# Reshaping a nanobody against a YgiT-type zinc finger protein

The target is a YgiT-type zinc finger protein from Gemmatimonadota, possibly a single domain of it. The site combines a helix face with neighbouring strands, offering both side chains and exposed backbone.

Target sequence: MADEREDRLVQSLVTYSVEYGGQIVFVENVPARVDPETGERFYSPETVEQIQSIVWSGRQPDRMAQTPVFQFAA

Starting nanobody: QVQLQESGGGLVQPGGSLRLSCAASGFTIFIQAVGWFRQAPGKEREFVAASNLRGGRTNYADSVKGRFTISTDNAKNTVYLQMNSLNSGDTAVYYCAAALDGKGGFRSERGYVYWGQGTQVTVSS

Modelled complex:
């Protein structure tokens, strides 16, 4: 029987990010269970392996993203 | 594949201090949060402290707040737990754990995918 915490988790598709090779890499549409109260994400072991395989694969990304960069100056 | 190794456990008197270390190796780029958990004999494993390595946020169990401090040395891929004012209720095996995603709360052990083998802390007079 699942505990109370598992009963409130919501299955969702999320964007995972990680710093790799001096840049931020995104993996979109990752299945996760999400706690709607805390925002905590839980991944199955299979999903974890897939994320790591995608990031480590060296394959061409599906697209490149741009992100703003600010200097810390008063 | 990430490996975690705890060290620094041992026997200490009540009121004493210990510093635990957790050294990470392997694919450490996937470590975005770290946590310390403990398990006393006959009890379930419980949350102690966590640090979000991407945002610098820390979180502590109420029973250790003000006495324990989590910190990191990114150059050494090492996480520390400074434990002060120890009492008999702190006797446990302490586990280091790592999470692949730093978003959300860090108190649930189910969010941690990599675990060390544990180090024993014993507080006795």
């Amino acid at each position: 029987m699942a505990d109370e915490r598992e009963d409130r988790l919501v299955q969702s598709l999320v964007t995972y990010s990680v710093e790799y090779g001096g840049q931020i890499v995104f993996v979109e549409n990752v299945p996760a269970r999400v706690d709607p109260e805390t925002g905590e994400r839980f991944y199955s072991p299979e999903t974890v392996e897939q994320i790591q395989s995608i990031v480590w694969s060296g394959r061409q990304p599906d697209r490149m993203a741009q992100t703003p960069v600010f200097q810390f100056a008063a | 594949q990430v490996q975690l190794q705890e060290s620094g456990g041992g026997l200490v008197q009540p009121g004493g201090s210990l510093r635990l270390s957790c050294a990470a190796s392997g694919f450490t780029i996937f470590i975005q949060a770290v946590g310390w958990f403990r398990q006393a004999p006959g009890k379930e494993r419980e949350f102690v402290a966590a640090s979000n390595l991407r945002g610098g946020r820390t979180n502590y169990a109420d029973s250790v707040k003000g006495r324990f401090t989590i910190s990191t040395d990114n150059a050494k891929n090492t996480v520390y737990l400074q434990m002060n004012s120890l009492n008999s209720g702190d006797t446990a095996v302490y586990y280091c754990a790592a999470a692949l995603d730093g978003k959300g709360g860090f108190r649930s052990e189910r969010g941690y995918v990599y675990w060390g083998q544990g180090t024993q802390v014993t507080v006795s007079s």

All structures and shifts in binding described here come from computation, not experiment. Numbering runs sequentially along each chain, without an antibody scheme.

Initially, the nanobody's CDR1 loop sets Phe27, Ile29 and Phe30 against target Trp56. From CDR3, Leu100 and Asp101 meet target Tyr16 and Tyr43, while Arg110 reaches target Glu6. Each variant alters the incumbent, the best nanobody so far.

## Variant 1

With Phe30Leu and Phe106Trp, the nanobody is predicted to bind worse, and both are discarded. No reliable complex emerges. Phe30 had covered target Gln52, Val55 and Trp56, whereas Phe106 only grazed target Glu40. Leucine may cover that helix less well than a ring, but the bulkier tryptophan could also interfere.

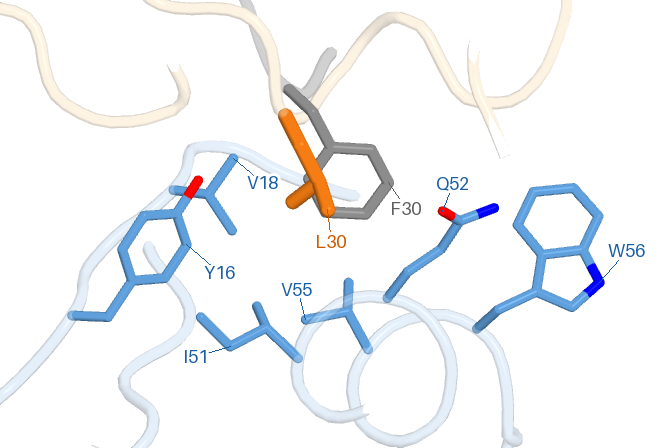
Phe30Leu, with the old side chain gray, the new one orange, and target residues including Gln52, Val55 and Trp56 blue. Throughout, dashed lines are the polar contacts of just the one model drawn; some don't hold up in repeat predictions, and the text doesn't count them.

## Variant 2

Phe27Met, Leu100Val and Gly104Val come out ahead in the prediction and are carried forward. Met27 still rests on target Trp56. Val100 keeps its backbone hydrogen bond to target Tyr16 but packs only against target Val48, and Val104 makes glancing contact. Elsewhere, binder Phe30 reaches target Val18, and binder Lys103 forms a backbone-to-backbone hydrogen bond with target Arg41. The β-branched valines may favor an extended loop suited to such pairing.

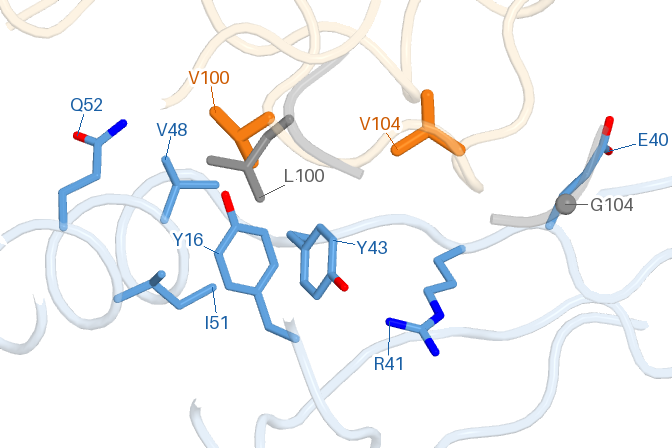
Leu100Val and Gly104Val beside target Tyr16, Arg41, Tyr43 and Val48.

## Variant 3

After Asp101Gly, Phe106Trp and Tyr114Asn, predicted affinity is far lower, so the incumbent stays. The variant cannot be placed with confidence. Glycine removes the carboxylate that formed a salt bridge with target Arg41 and a hydrogen bond with target Tyr43. That looks costly, although Tyr114, which bonded to target Gln52, disappears too.

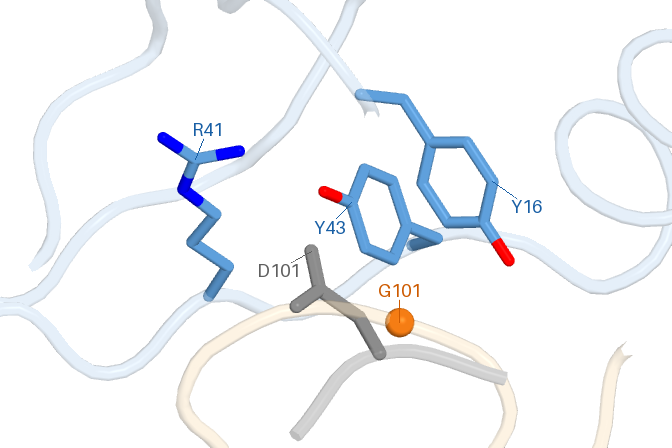
Asp101Gly with target Tyr16, Arg41 and Tyr43.

## Variant 4

Phe30Asn, Asp101Ile and Arg110Lys come out far behind in the prediction and are dropped. With the binding geometry uncertain, only the old contacts guide us. Asparagine probably suits Phe30's largely hydrophobic patch poorly, and isoleucine cannot form a salt bridge with target Arg41. Lysine at least preserves the charge that Arg110 offered target Asp3 and Glu6.

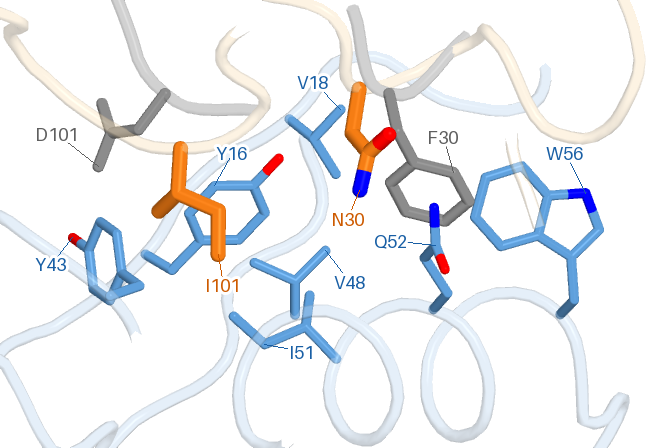
Asp101Ile and Phe30Asn with target Tyr16, Val18, Tyr43 and Trp56.

## Variant 5

Carrying Ala33Ile and Arg110Tyr, the nanobody is predicted to bind far more tightly and becomes the incumbent. Tyr110 gives up the salt bridges to target Asp3 and Glu6 and lies against target Met1 and Phe42. Binder Gly105 adds backbone pairing with target Arg41, and binder Tyr114 meets target Val48, although binder Arg54 loses its bond to the backbone of target Ser17. Position 33 makes no lasting contact before or after, so isoleucine might support the loops from within. Neither change can be credited alone.

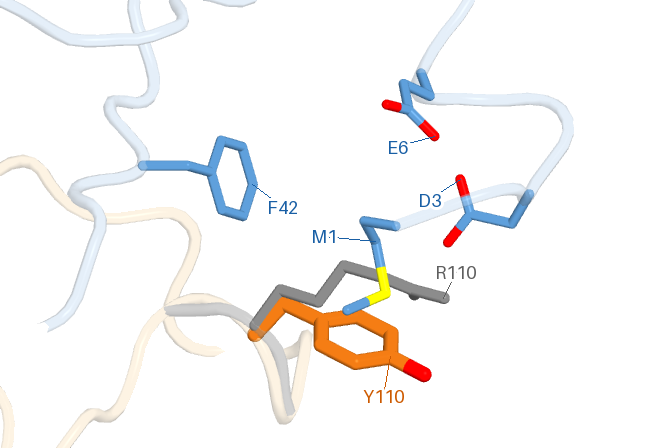
Arg110Tyr near target Met1, Asp3, Glu6 and Phe42.

## Variant 6

With Arg54Lys and Val100Ile, predicted affinity is higher, and both are kept. Isoleucine retains valine's branching and adds a carbon, extending the packing from target Val48 to Tyr16, Ile51 and Gln52. In CDR2, Lys54 abandons arginine's salt bridge with target Glu19. Better filling between strand and helix plausibly outweighs that loss.

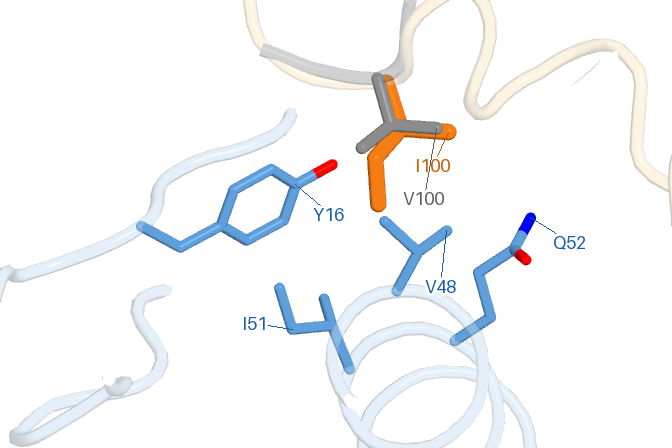
Val100Ile among target Tyr16, Val48, Ile51 and Gln52.

## Variant 7

Lys103Glu and Tyr110Arg give a nanobody predicted to bind much worse, and neither survives. The charges look attractive: glutamate removes a repulsion with target Arg41, and Arg110 regains its salt bridge to target Glu6. Yet Glu103 forms no salt bridge and loses the backbone bond to Arg41, while binder Ile100 withdraws from target Ile51 and Gln52. Loop fit seems to matter more here than matching charges.

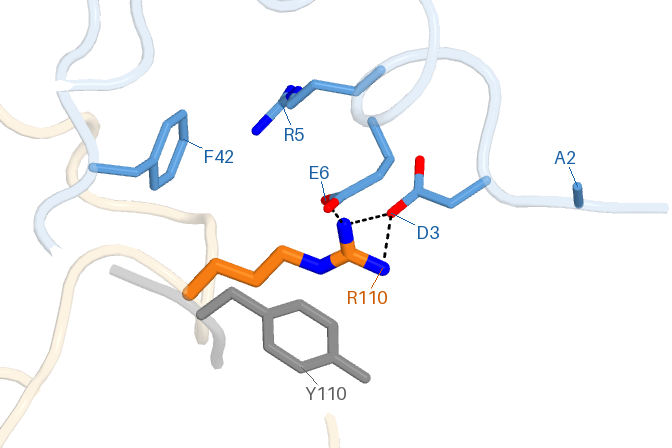
Tyr110Arg near target Ala2, Glu6 and Phe42.

## Variant 8

Met27Leu and Ile29Val leave predicted affinity about the same, and the incumbent is retained. Leu27 takes over the contact with target Trp56, and Val29 that with target Tyr20. These aromatic surfaces apparently accept somewhat different aliphatic partners.

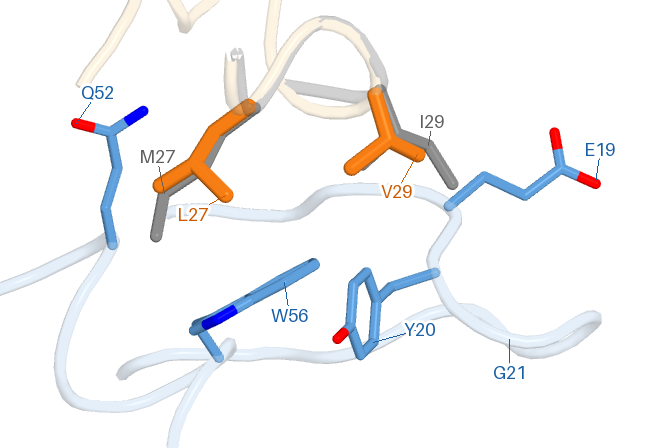
Ile29Val and Met27Leu beside target Tyr20 and Trp56.

## Variant 9

Gly105Pro, Val113Ile and Tyr114Asp fall far behind in the prediction and are set aside. Proline touches target Glu40 and Phe42, but lacks an amide hydrogen, and glycine's backbone bond to target Arg41 is gone. Asp114 loses tyrosine's hold on target Val48 and Gln52. Since Ile113 preserves the packing on target Pro45 and Val48, the other two changes are likelier causes.

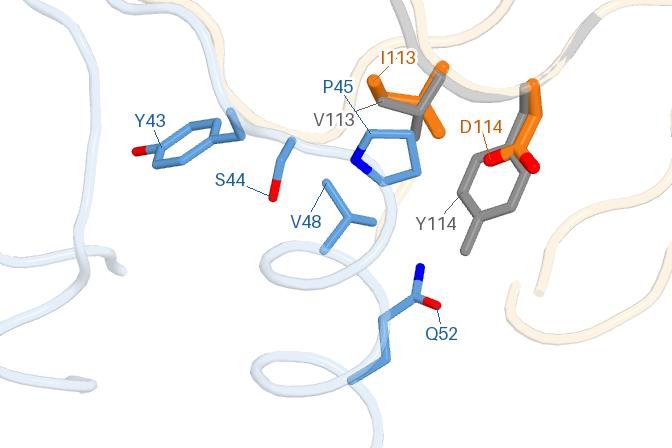
Val113Ile and Tyr114Asp with target Pro45, Val48 and Gln52.

## Variant 10

With Met27Phe and Ile100Leu, binding is predicted to be much weaker, so neither reversion is kept. Phe27 adds target Gln52 to its contact with Trp56, but Leu100 stops packing against target Tyr16 and Ile51. Leucine and isoleucine are the same size, which suggests that the branch point matters, though an effect of Phe27 cannot be excluded.

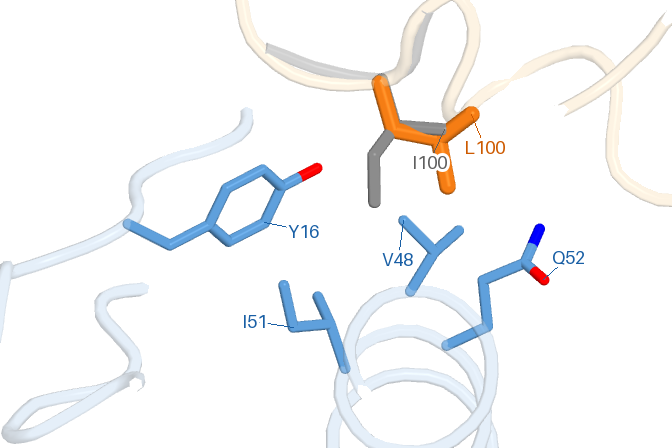
Ile100Leu among target Tyr16, Val48, Ile51 and Gln52.

## Variant 11

Phe30Pro, Gly105Thr and Tyr110Asn lower predicted affinity sharply, leaving the incumbent in place. No convincing arrangement of the partners results. Proline removes the ring from the target helix and constrains CDR1, threonine may disturb pairing with target Arg41, and asparagine replaces a tyrosine that had settled on target Ala2. Any could contribute.

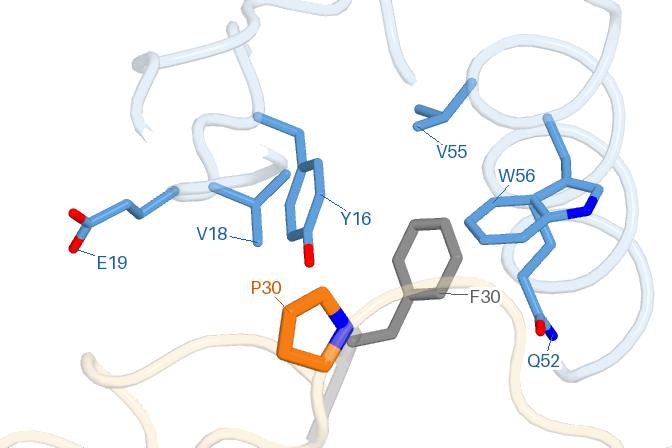
Phe30Pro with target Val18, Gln52, Val55 and Trp56.

## Variant 12

The variant with Phe106Ile and Tyr110Gln is predicted to bind more weakly and is passed over. Position 106 still only brushes target Glu40. Gln110 contacts target Phe42 instead of Ala2, and binder Val113 leaves target Pro45. These modest shifts do not clearly explain the result.

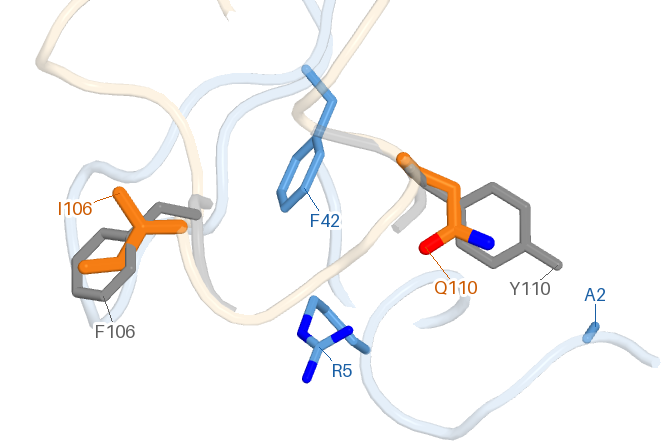
Tyr110Gln and Phe106Ile with target Ala2, Arg5 and Phe42.

## Variant 13

Together, Phe30His, Ser108Thr and Tyr114Arg come out far behind in the prediction and are rejected. His30 keeps target Trp56 but loses Val18, Gln52 and Val55, suggesting that a smaller, polar ring is insufficient. Thr108 loosens the contact with target Phe42, and Arg114 finds no stable partner. A new salt bridge from binder Lys54 to target Glu19 evidently does not compensate.

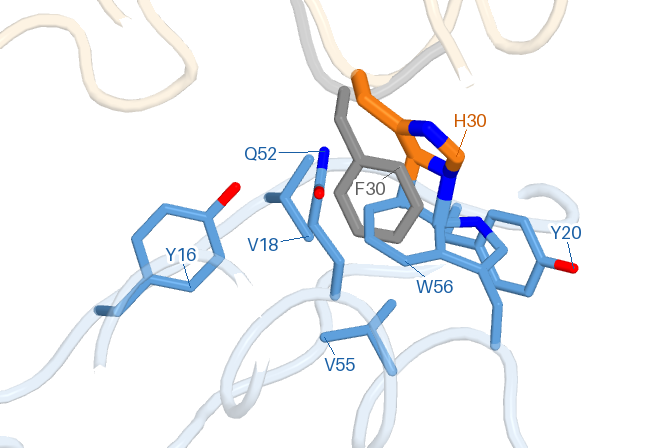
Phe30His beside target Val18, Gln52, Val55 and Trp56.

## Variant 14

For Lys103Glu with Val104Ser, predicted affinity is much lower, and the incumbent stands. Glu103 keeps its backbone bond this time, while Ser104 trades packing on target Tyr43 for a hydrogen bond to the backbone of target Arg41. However, binder Gly105 loses its own bond there, and binder Ile100 loses target Ile51 and Gln52. The polar pair may unseat the wider loop.

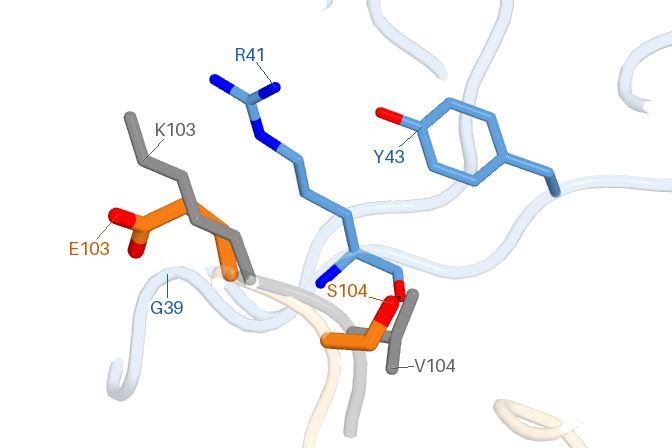
Lys103Glu and Val104Ser near target Gly39, Arg41 and Tyr43.

## Variant 15

Phe30Pro, Ile100Gly and Asp101Tyr yield a variant predicted to bind far worse, which is discarded. Its position on the target is too uncertain to interpret. The likely cause is the combined removal of two well-packed hydrophobic side chains and the carboxylate facing target Arg41.

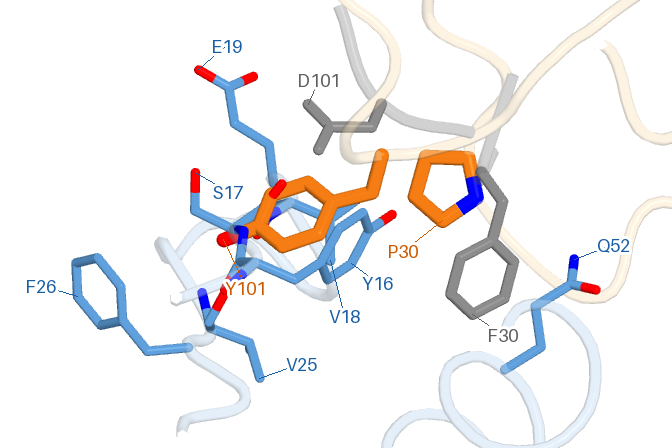
Asp101Tyr and Phe30Pro, overlaid on the earlier design's pose, with target Tyr16, Val18 and Gln52.

## Variant 16

With Lys103Tyr and Phe106Met, the nanobody is predicted to bind much more weakly, and neither change is adopted. Tyr103 maintains packing and backbone pairing with target Arg41 without the repulsion, while Met106 makes no persistent contact. The cost may lie nearby: binder Ile100, Val104 and Gly105 lose their contacts with target Gln52, Tyr43 and Arg41, respectively.

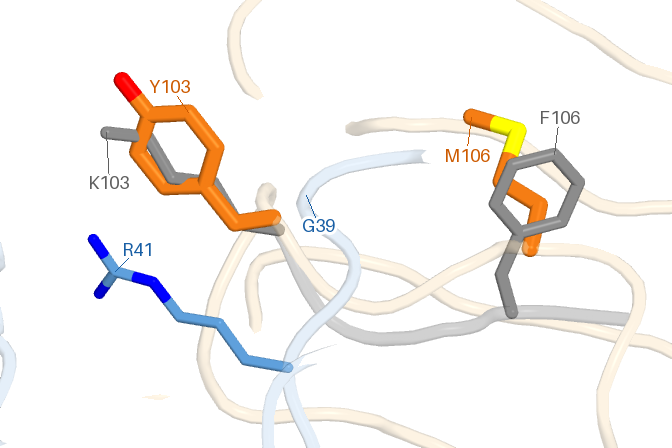
Lys103Tyr and Phe106Met near target Gly39 and Arg41.

## What this target wants from a binder

Variant 6 is the best design overall, with a confidently modelled interface and far higher predicted affinity than the start. It carries Phe27Met, Ala33Ile, Arg54Lys, Leu100Ile, Gly104Val and Arg110Tyr.

Final nanobody: QVQLQESGGGLVQPGGSLRLSCAASGMTIFIQIVGWFRQAPGKEREFVAASNLKGGRTNYADSVKGRFTISTDNAKNTVYLQMNSLNSGDTAVYYCAAAIDGKVGFRSEYGYVYWGQGTQVTVSS

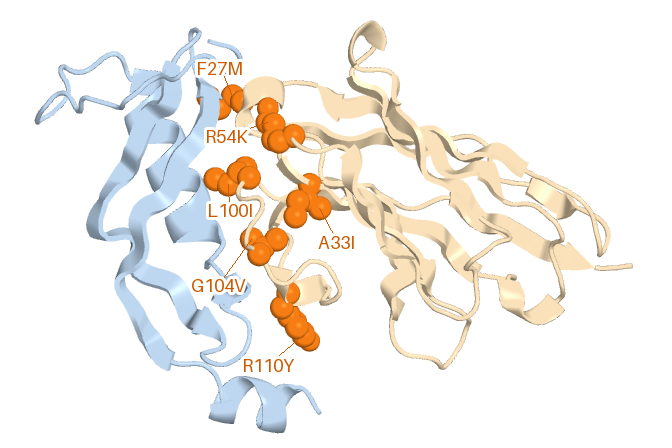
The final complex, with the target pale blue, the binder pale orange and side chains that differ from the start as orange spheres.

The predictions favor hydrophobic coverage of the target helix from Pro45 to Trp56. On the binder, that means a nonpolar ring at 30, β-branched isoleucine at 100, an aliphatic residue at 113 and tyrosine at 114. Positions 27 and 29 tolerate conservative hydrophobic swaps.

Along the strands, they favor binder Asp101 engaging target Arg41 and Tyr43, with binder Lys103 and Gly105 pairing with the Arg41 backbone and Val104 between them. Tyrosine is preferred at binder position 110, near the target's N-terminus.

Because the changes came in groups, these individual preferences remain inferences. The predictions argue against shrinking the hydrophobic anchors or making them polar, removing the binder's Asp101, or replacing its Lys103, Gly105 or even lightly contacting Phe106. They also discourage matching charges at the expense of packing and backbone hydrogen bonds.